Mutating an antibody Fv against a flavin reductase family protein

The target was a flavin reductase family protein from Actinomycetes.

Target sequence: MSRLAGGVALVAAHDPDEGAAGEDVGMTATAFLSVSLTPPMVLISVRTGSRMGDLLEGQPLWAVSVLAEGQRQTAGRFAMRNRISDRLLFADLPHERGPRSGAPLVTGALANVECRTASRVEAGDHTLVIGHVLAAHLPSPGARPLIHFKGRYETLG

Starting Fv, numbered sequentially along each chain: VH: EVQLVESGGGLVQPGGSLKLSCAASGFTFSDKSINWVRQAPGKGLEWVARIITKKNDYDTYYADSVKDRFTISRDDSKNTAYLQMNNLKTEDTAVYYCARREIKPGKSSYYWGQGTLVTVSS VL: QTVVTQEPSLTVSPGGTVTLTCGSSTGAVTEGYYPNWVQQKPGQAPRGLIGSTYLKGSGTPARFSGSLLGGKAALTLSGVQPEDEAEYYCLLIHGDLRVFGGGTKLTVL

In silico complex, binder last:
């Protein structure tokens, strides 16, 4: 799979049960797909039993930010096994509160998509989460994508 | 079956103290935030306090009306949450409920206990 | 300070359909307000019915449905039964806001 080049996304969701005003959870993902145009639907893959996996069992609202090439450090920080808390990671990350999802939308990303869970499919040690698109935004439509290839972050051309 | 059972209510004079308990069963208690919500006689529901899980350092949050007088706590080994109420006022008279959010795939609401009555009167 | 507004009372005939609404003084209610609906009958504890706008709780009868309508959260009862006579509260959660509405008394006659 390391030879499959892919865009890098940050999946984010808000946990309203934690913290004073809730708490944000994030994960870096390369499994983000468009699966329907009418109605608009997308898919993410989340490791079963992960913080995000557990949150999304009860939180139907989430967002995906398609990362730009200049956001490599952000992708790396959310992908680290022993990373600092997500609260601290989001404190350092420019973002805006998604009005439909309540999730953080990364500033400067190629796109932000706010979603509501439509269905879930167990797939081994992962869960596929299919979402209805509630809103889509293009904060930096001319930005170049962050790419994951051969186990590292790359850029186009 | 999820159950939340409150106890410890009673009659107390203004300035007094009471400690309420919320005994939980039917779920993994340590994984869930616990809320206290109260209802004064003939009135609506009012959120009072919330305590979150060990992985978030058992942080606590309070409504302004009870801040510095009430302390929420939990003992995960006993599946029990507590509300220590100090310096009670007549306006604290209410039925006190504990509640937690239902977290299951495709389902969402709150589970509620039966409530315990606190009367603050001379 | 945020005010969460519900109709004070509504009346419906058995078998009828009624929609209760829940508005916020802060603006249009979206899914990100996590609207929750709670039923309470006289002398009883509250019972959760709906969370996160649309999702039923365990044991919530099928005749209850949640939605957004005209910038408000909505609870619709289709095929109302006499035992649905109760007070209905909405709860909105947005940022550090955790506010119940004043409740709607539903009369079934």
């Amino acid at each position: 799979m390391s030879r499959l080049a892919g865009g890098v996304a940050l999946v984010a969701a808000h946990d309203p049960d934690e913290g004073a005003a809730g708490e944000d959870v994030g994960m870096t993902a390369t499994a983000f797909l468009s699966v329907s145009l009418t109605p608009p639907m997308v898919l993410i893959s989340v490791r079963t039993g992960s913080r995000m996996g557990d949150l999304l069992e009860g939180q139907p609202l989430w967002a995906v930010s398609v990362l730009a090439e200049g956001q490599r450090q952000t992708a790396g920080r959310f992908a680290m096994r022993n990373r600092i808390s997500d609260r601290l990671l989001f404190a350092d990350l420019p973002h805006e509160r998604g009005p439909r999802s309540g999730a953080p939308l990364v500033t400067g990303a190629l796109a932000n998509v706010e979603c509501r869970t439509a269905s879930r499919v167990e797939a081994g040690d992962h869960t596929l989460v299919i979402g209805h698109v509630l809103a889509a935004h293009l904060p930096s439509p001319g930005a170049r994508p962050l790419i994951h290839f051969k186990g590292r972050y790359e850029t186009l051309g | 079956e999820v159950q939340l059972v409150e106890s410890g209510g009673g009659l107390v004079q203004p300035g007094g103290s009471l400690k309420l308990s919320c005994a939980a069963s039917g779920f993994t208690f340590s994984d869930k935030s616990i809320n206290w919500v109260r209802q004064a006689p003939g009135k609506g529901l009012e959120w009072v306090a919330r305590i979150i899980t060990k992985k978030n350092d058992y942080d606590t949050y309070y409504a302004d009306s009870v801040k510095d007088r009430f302390t929420i706590s939990r003992d995960d080994s006993k599946n029990t949450a507590y509300l220590q109420m100090n310096n009670l006022k007549t306006e604290d008279t209410a039925v006190y409920y504990c509640a937690r959010r239902e977290i299951k795939p495709g389902k969402s609401s709150y589970y509620w206990g039966q409530g315990t009555l606190v009367t603050v009167s001379s | 300070q945020t005010v969460v507004t519900q109709e004070p009372s509504l009346t419906v005939s058995p078998g009828g359909t009624v929609t209760l609404t829940c508005g916020s003084s802060t603006g249009a209610v979206t899914e990100g307000y996590y609207p929750n609906w709670v039923q309470q009958k006289p002398g009883q504890a509250p019972r959760g019915l709906i969370g996160s706008t649309y999702l039923k709780g365990s044991g919530t009868p099928a005749r209850f449905s949640g939605s957004l309508l005209g910038g408000k959260a909505a609870l619709t009862l289709s095929g109302v039964q006499p035992e649905d006579e109760a007070e209905y509260y909405c709860l909105l959660i947005h940022g550090d806001l955790r506010v119940f509405g004043g409740g709607t008394k539903l009369t079934v006659l």

All structures here were computed, not measured, so every effect on binding should be read as a prediction.

The first variant carried heavy-chain G106R in CDR-H3, where the glycine only grazed target E57. Predicted binding was about the same, and the starting Fv remained the parent sequence. The arginine hydrogen-bonded to the backbone of target A118, but contacts elsewhere with target G58 and P60 disappeared, perhaps cancelling the gain.

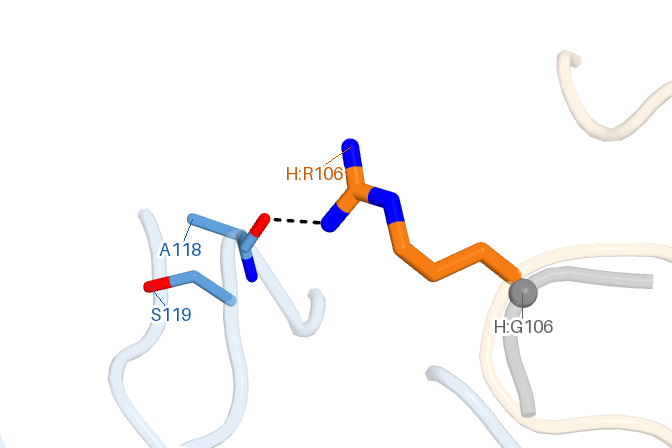
Heavy-chain G106R beside target A118 and S119, with the old side chain gray, the new one orange and target residues blue. Each close-up shows one of several predicted models, with close polar atoms joined by dashes; the text follows the consensus of the predictions, so the two can differ.

Heavy-chain I103R, in the same loop, replaced an isoleucine that made glancing contact with target G58. This variant came out ahead in the prediction and became the parent sequence. The arginine formed salt bridges with target D15 and D17. A nearly idle hydrophobic side chain had given way to a long, positive one that reached an acidic patch, which probably explained the gain.

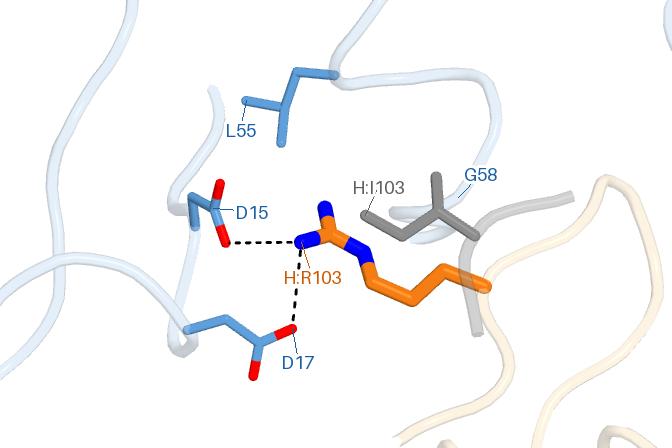
Heavy-chain I103R with target D15, D17, L55 and G58.

Light-chain G32T/D96A changed a CDR-L1 glycine whose backbone hydrogen-bonded to that of target R100, and a CDR-L3 aspartate that brushed target A20 and A21. The modelled interface improved, and both mutations were carried forward. Neither new side chain made firm contact. Instead, the CDR-L1 bonds to target P99 and R100 were lost, light-chain E31 switched its salt bridge from target R100 to R116, and heavy-chain G106 gained a backbone hydrogen bond with target E57. The benefit may have come from this rearrangement, but neither mutation could be credited alone.

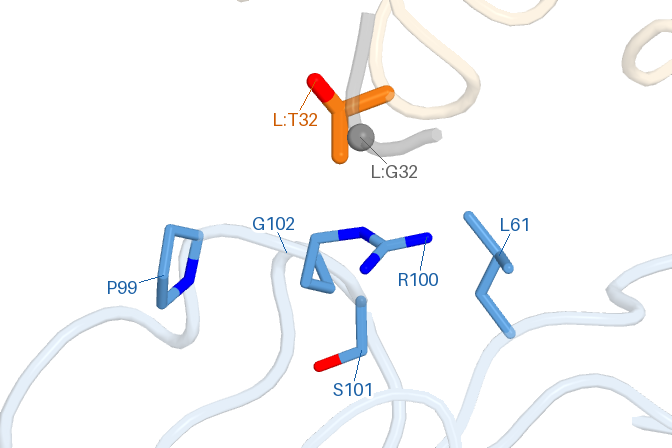
Light-chain G32T with target L61, P99, R100, S101 and G102.

Light-chain Y34T replaced a CDR-L1 tyrosine that lay against target P16 and Q59 and hydrogen-bonded to the latter. The variant came out level in the prediction and was not kept. Threonine hardly reached target P16, but CDR-H3 picked up contacts with target G58 and D17, which may have compensated for the missing ring.

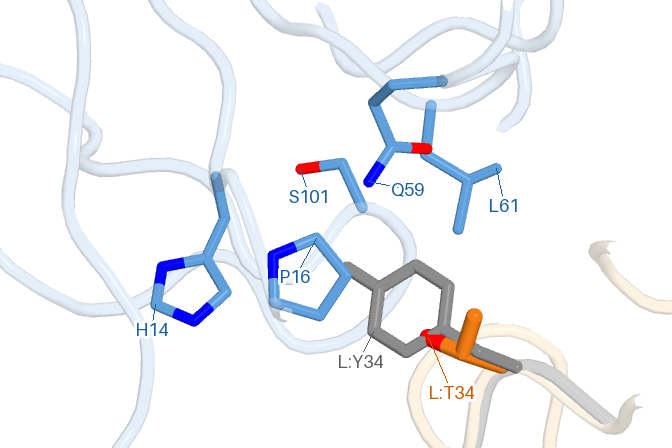
Light-chain Y34T with target H14, P16, Q59, L61 and S101.

In CDR-L2, light-chain Y54H/L55K altered a tyrosine resting on target P60 and R116 and a leucine that also met P60. Predicted binding was far weaker, so the parent sequence stood. The histidine only skimmed target R116, and the lysine scarcely met target P60 and T117. Lost nonpolar packing around the proline was a likely cause, although the share of each mutation was unknown.

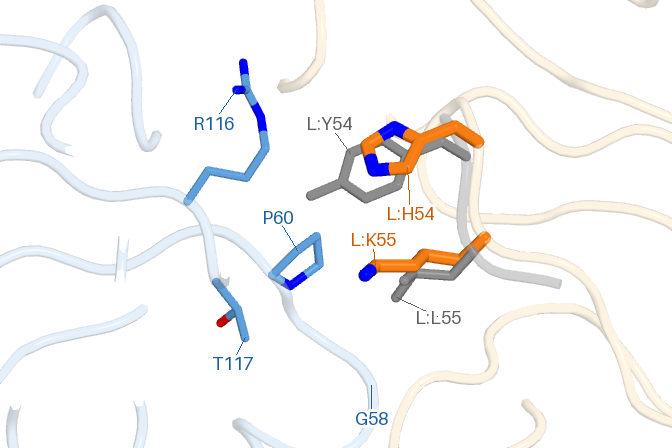
Light-chain Y54H/L55K with target G58, P60, R116 and T117.

Heavy-chain P105R replaced a CDR-H3 proline that sat against target E57. The variant was expected to be a stronger binder and became the parent sequence. The arginine hydrogen-bonded through its backbone to target E57 and formed a salt bridge with target E122, while heavy-chain R103 and light-chain L55 settled against target G58. Either the charge or the backbone could have helped, since proline restricts a loop's shape and has no amide hydrogen to donate.

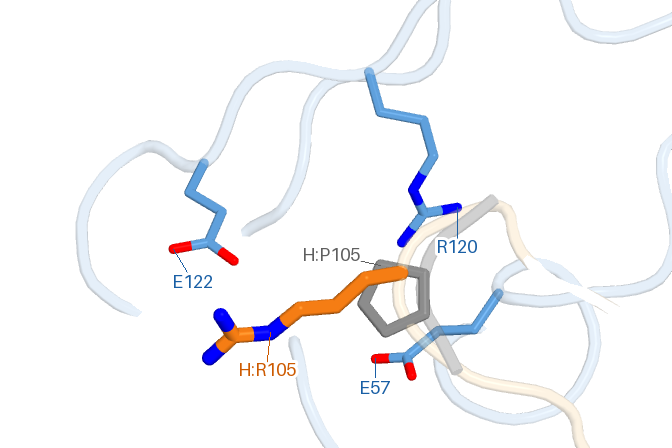
Heavy-chain P105R with target E57, R120 and E122.

Heavy-chain R103L exchanged the arginine that paired with target D15 and D17 and leaned on target L55 and G58. The modelled interface deteriorated, and the arginine stayed. Leucine still met target G58 but could not form the salt bridges, and heavy-chain S33 lost its hydrogen bond to target E18. With both isoleucine and leucine behind arginine, this position appeared to need charge more than hydrophobic bulk.

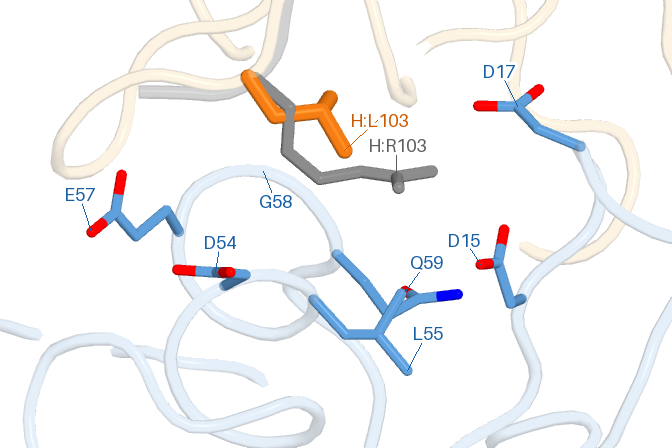
Heavy-chain R103L with target D15, D17, L55, G58 and nearby residues.

Light-chain Y34K returned to the tyrosine lying on target P16 and Q59. This variant came out far behind in the prediction and was dropped. Lysine preserved the packing on target P16 and the hydrogen bond to Q59, though packing on Q59 was lost, as was the salt bridge from heavy-chain R105 to target E122. These contacts did not explain so large a drop. Since threonine had been tolerated, a plausible cause was the cost of partly burying a positive charge.

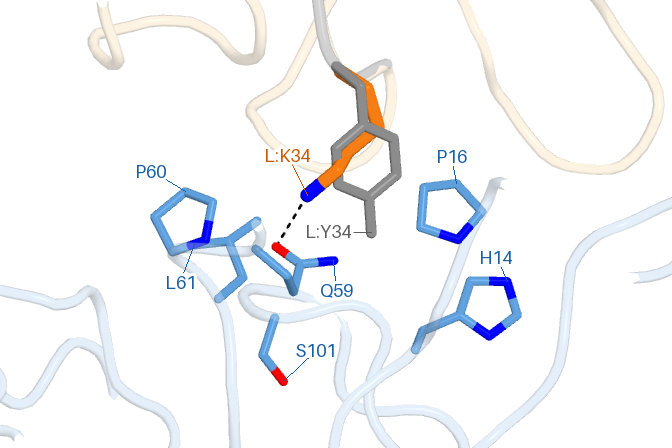
Light-chain Y34K with target H14, P16, Q59, P60, L61 and S101.

Heavy-chain R105N replaced the arginine that bridged to target E122 and bonded through its backbone to target E57. Predicted binding was essentially unchanged, and the parent sequence was retained. Asparagine gave up the salt bridge but kept the backbone bond. The earlier gain at this position therefore probably owed more to removing proline than to adding charge.

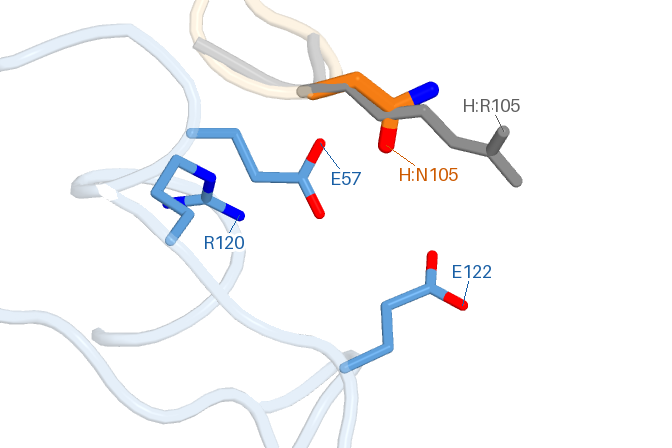
Heavy-chain R105N with target E57, R120 and E122.

The next variant combined heavy-chain N56T in CDR-H2 with light-chain S52T in CDR-L2. The asparagine had hydrogen-bonded to target E18 and E23, and the serine had rested on target P60. The modelled interface was about as good as before, and neither mutation was kept. Light-chain T52 maintained the proline contact, whereas heavy-chain T56 lost the hydrogen bonds. Those bonds may have been worth little, as is common where water can substitute.

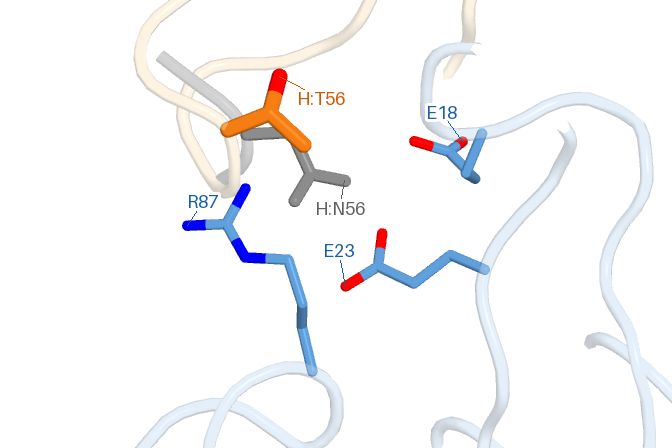
Heavy-chain N56T with target E18, E23 and R87.

Heavy-chain R103L/R105P changed the arginine facing target D15 and D17 together with the one contacting target E57 and E122. The variant was expected to be a weaker binder and was set aside. Leucine lay against target G58 and proline against E57, without the salt bridges or the backbone hydrogen bond. In line with the single mutations, packing alone seemed a poor substitute for polar bonds on this acidic surface.

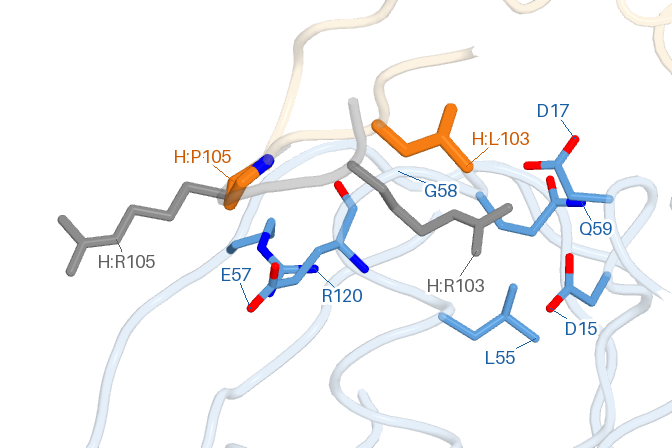
Heavy-chain R103L/R105P with target D15, D17, E57, G58 and nearby residues.

Heavy-chain I52S was paired with light-chain Y34W. The CDR-H2 isoleucine had pressed against target E18, and the tyrosine against target P16 and Q59. The variant finished about even in the prediction, leaving the parent sequence in place. Serine hydrogen-bonded to target E18, while tryptophan reproduced the tyrosine's contacts and also reached target H14. Heavy-chain R50 lost its bond to the backbone of target A20. The exchanges looked roughly equivalent, though opposing effects could have been hidden in the pair.

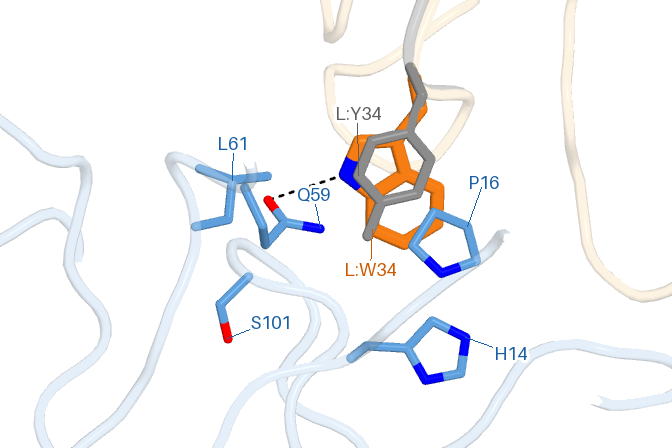
Light-chain Y34W with target H14, P16, Q59, L61 and S101.

Heavy-chain K55R/S108N changed a CDR-H2 lysine close to the similarly charged target R51 and a CDR-H3 serine that grazed target G58. Predicted binding stayed about the same, and the pair was not adopted. The arginine formed salt bridges with target E18 and E23, and the asparagine hydrogen-bonded to the backbone of target G58. However, the arginine also lay against target R51, so repulsion and the cost of shedding water may have offset the new bonds.

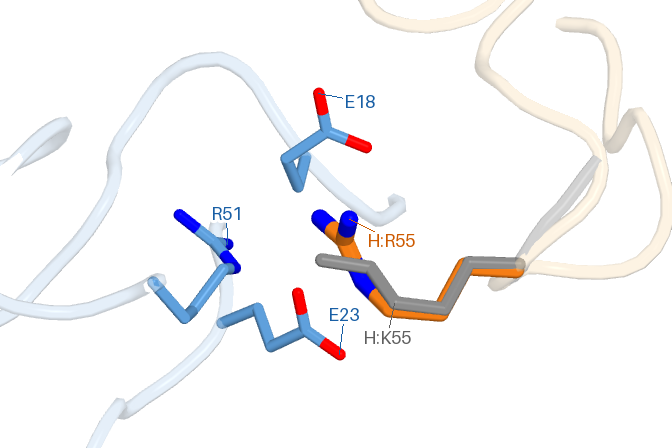
Heavy-chain K55R with target E18, E23 and R51.

Heavy-chain K104R in CDR-H3 came with light-chain G95L in CDR-L3. The lysine had only marginal contact with target E57, as did the glycine with target A20 and A21. The variant was expected to bind about as well as the parent sequence and was not kept. Both new residues stayed at the fringe of the interface, which probably explained the lack of effect.

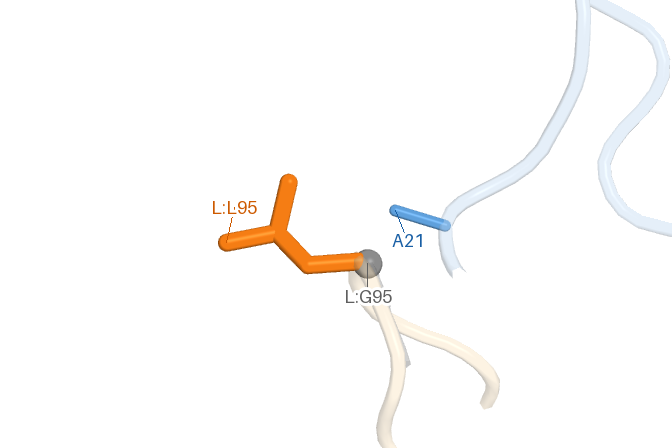
Light-chain G95L with target A21.

Heavy-chain K104G removed the side chain of that same lysine near target E57. It came out behind in the prediction, and the lysine was retained. Glycine touched target E57 just as lightly, so the contacts offered no explanation. It may have made the loop too flexible, or removed a longer-range attraction to the acidic surface that lysine and arginine could both supply.

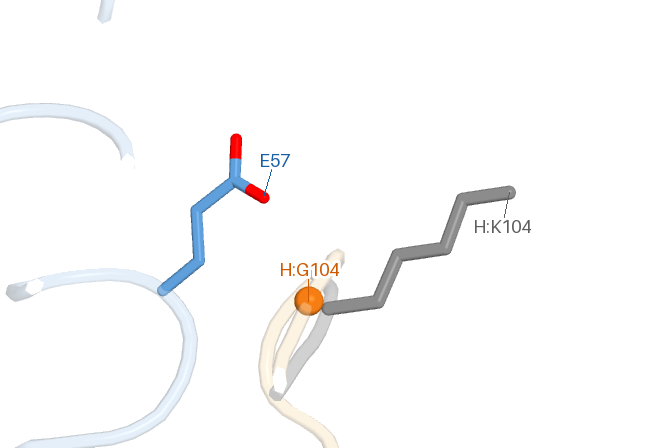
Heavy-chain K104G with target E57.

Heavy-chain K55E with light-chain T32A reversed the charge beside target R51 and shortened a threonine that skimmed target L61 and P99 through G102. The modelled interface deteriorated, and the parent sequence stood. The glutamate found no stable partner, the alanine only brushed target L61 and G102, and heavy-chain bonds to target A20, E23 and E122 were lost. Target E18 and E23 may have repelled the glutamate, but its effect could not be separated from that of the alanine.

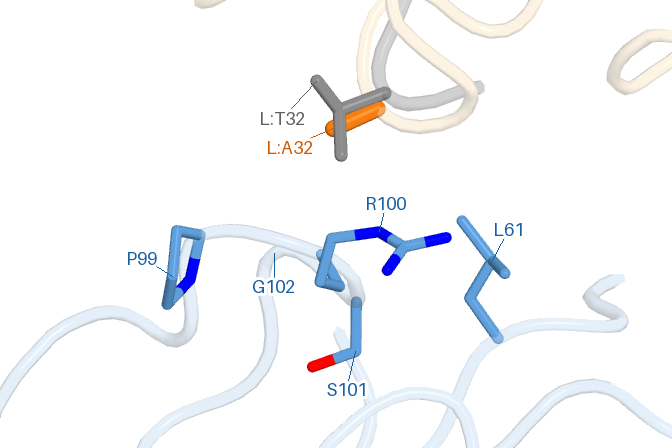
Light-chain T32A with target L61, P99, R100, S101 and G102.

The best design overall carried heavy-chain I103R/P105R and light-chain G32T/D96A. It was expected to be a far stronger binder than the starting Fv, and its interface was modelled with confidence.

Final sequence: VH: EVQLVESGGGLVQPGGSLKLSCAASGFTFSDKSINWVRQAPGKGLEWVARIITKKNDYDTYYADSVKDRFTISRDDSKNTAYLQMNNLKTEDTAVYYCARRERKRGKSSYYWGQGTLVTVSS VL: QTVVTQEPSLTVSPGGTVTLTCGSSTGAVTETYYPNWVQQKPGQAPRGLIGSTYLKGSGTPARFSGSLLGGKAALTLSGVQPEDEAEYYCLLIHGALRVFGGGTKLTVL

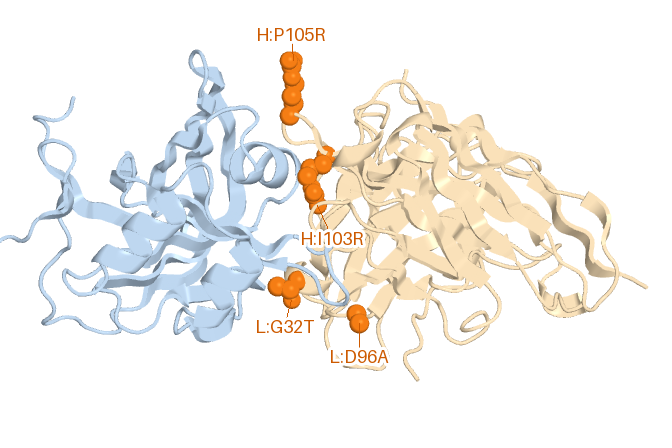
The final complex, with the target pale blue, the Fv pale orange and side chains that differ from the start as orange spheres.

For this target, the predictions favored a CDR-H3 suited to an acidic surface: arginine at heavy-chain 103 to join heavy-chain R101 at the patch formed by target D15 and D17, a basic residue at heavy-chain 104, and a residue at heavy-chain 105, such as arginine or asparagine, whose backbone could bond to target E57. Heavy-chain S33, R50 and Y61 held the target loop from D17 to A20 but were never varied. The predictions also favored light-chain Y54 and L55 packing around target R116 and P60, an uncharged residue at light-chain 34, and light-chain T32 and A96 as a pair. They disfavored isoleucine or leucine at heavy-chain 103, glycine at 104 and proline at 105, as well as heavy-chain K55E combined with light-chain T32A. The largest predicted penalties came from light-chain Y34K and Y54H/L55K, both of which put a lysine where an uncharged side chain had rested on a target proline.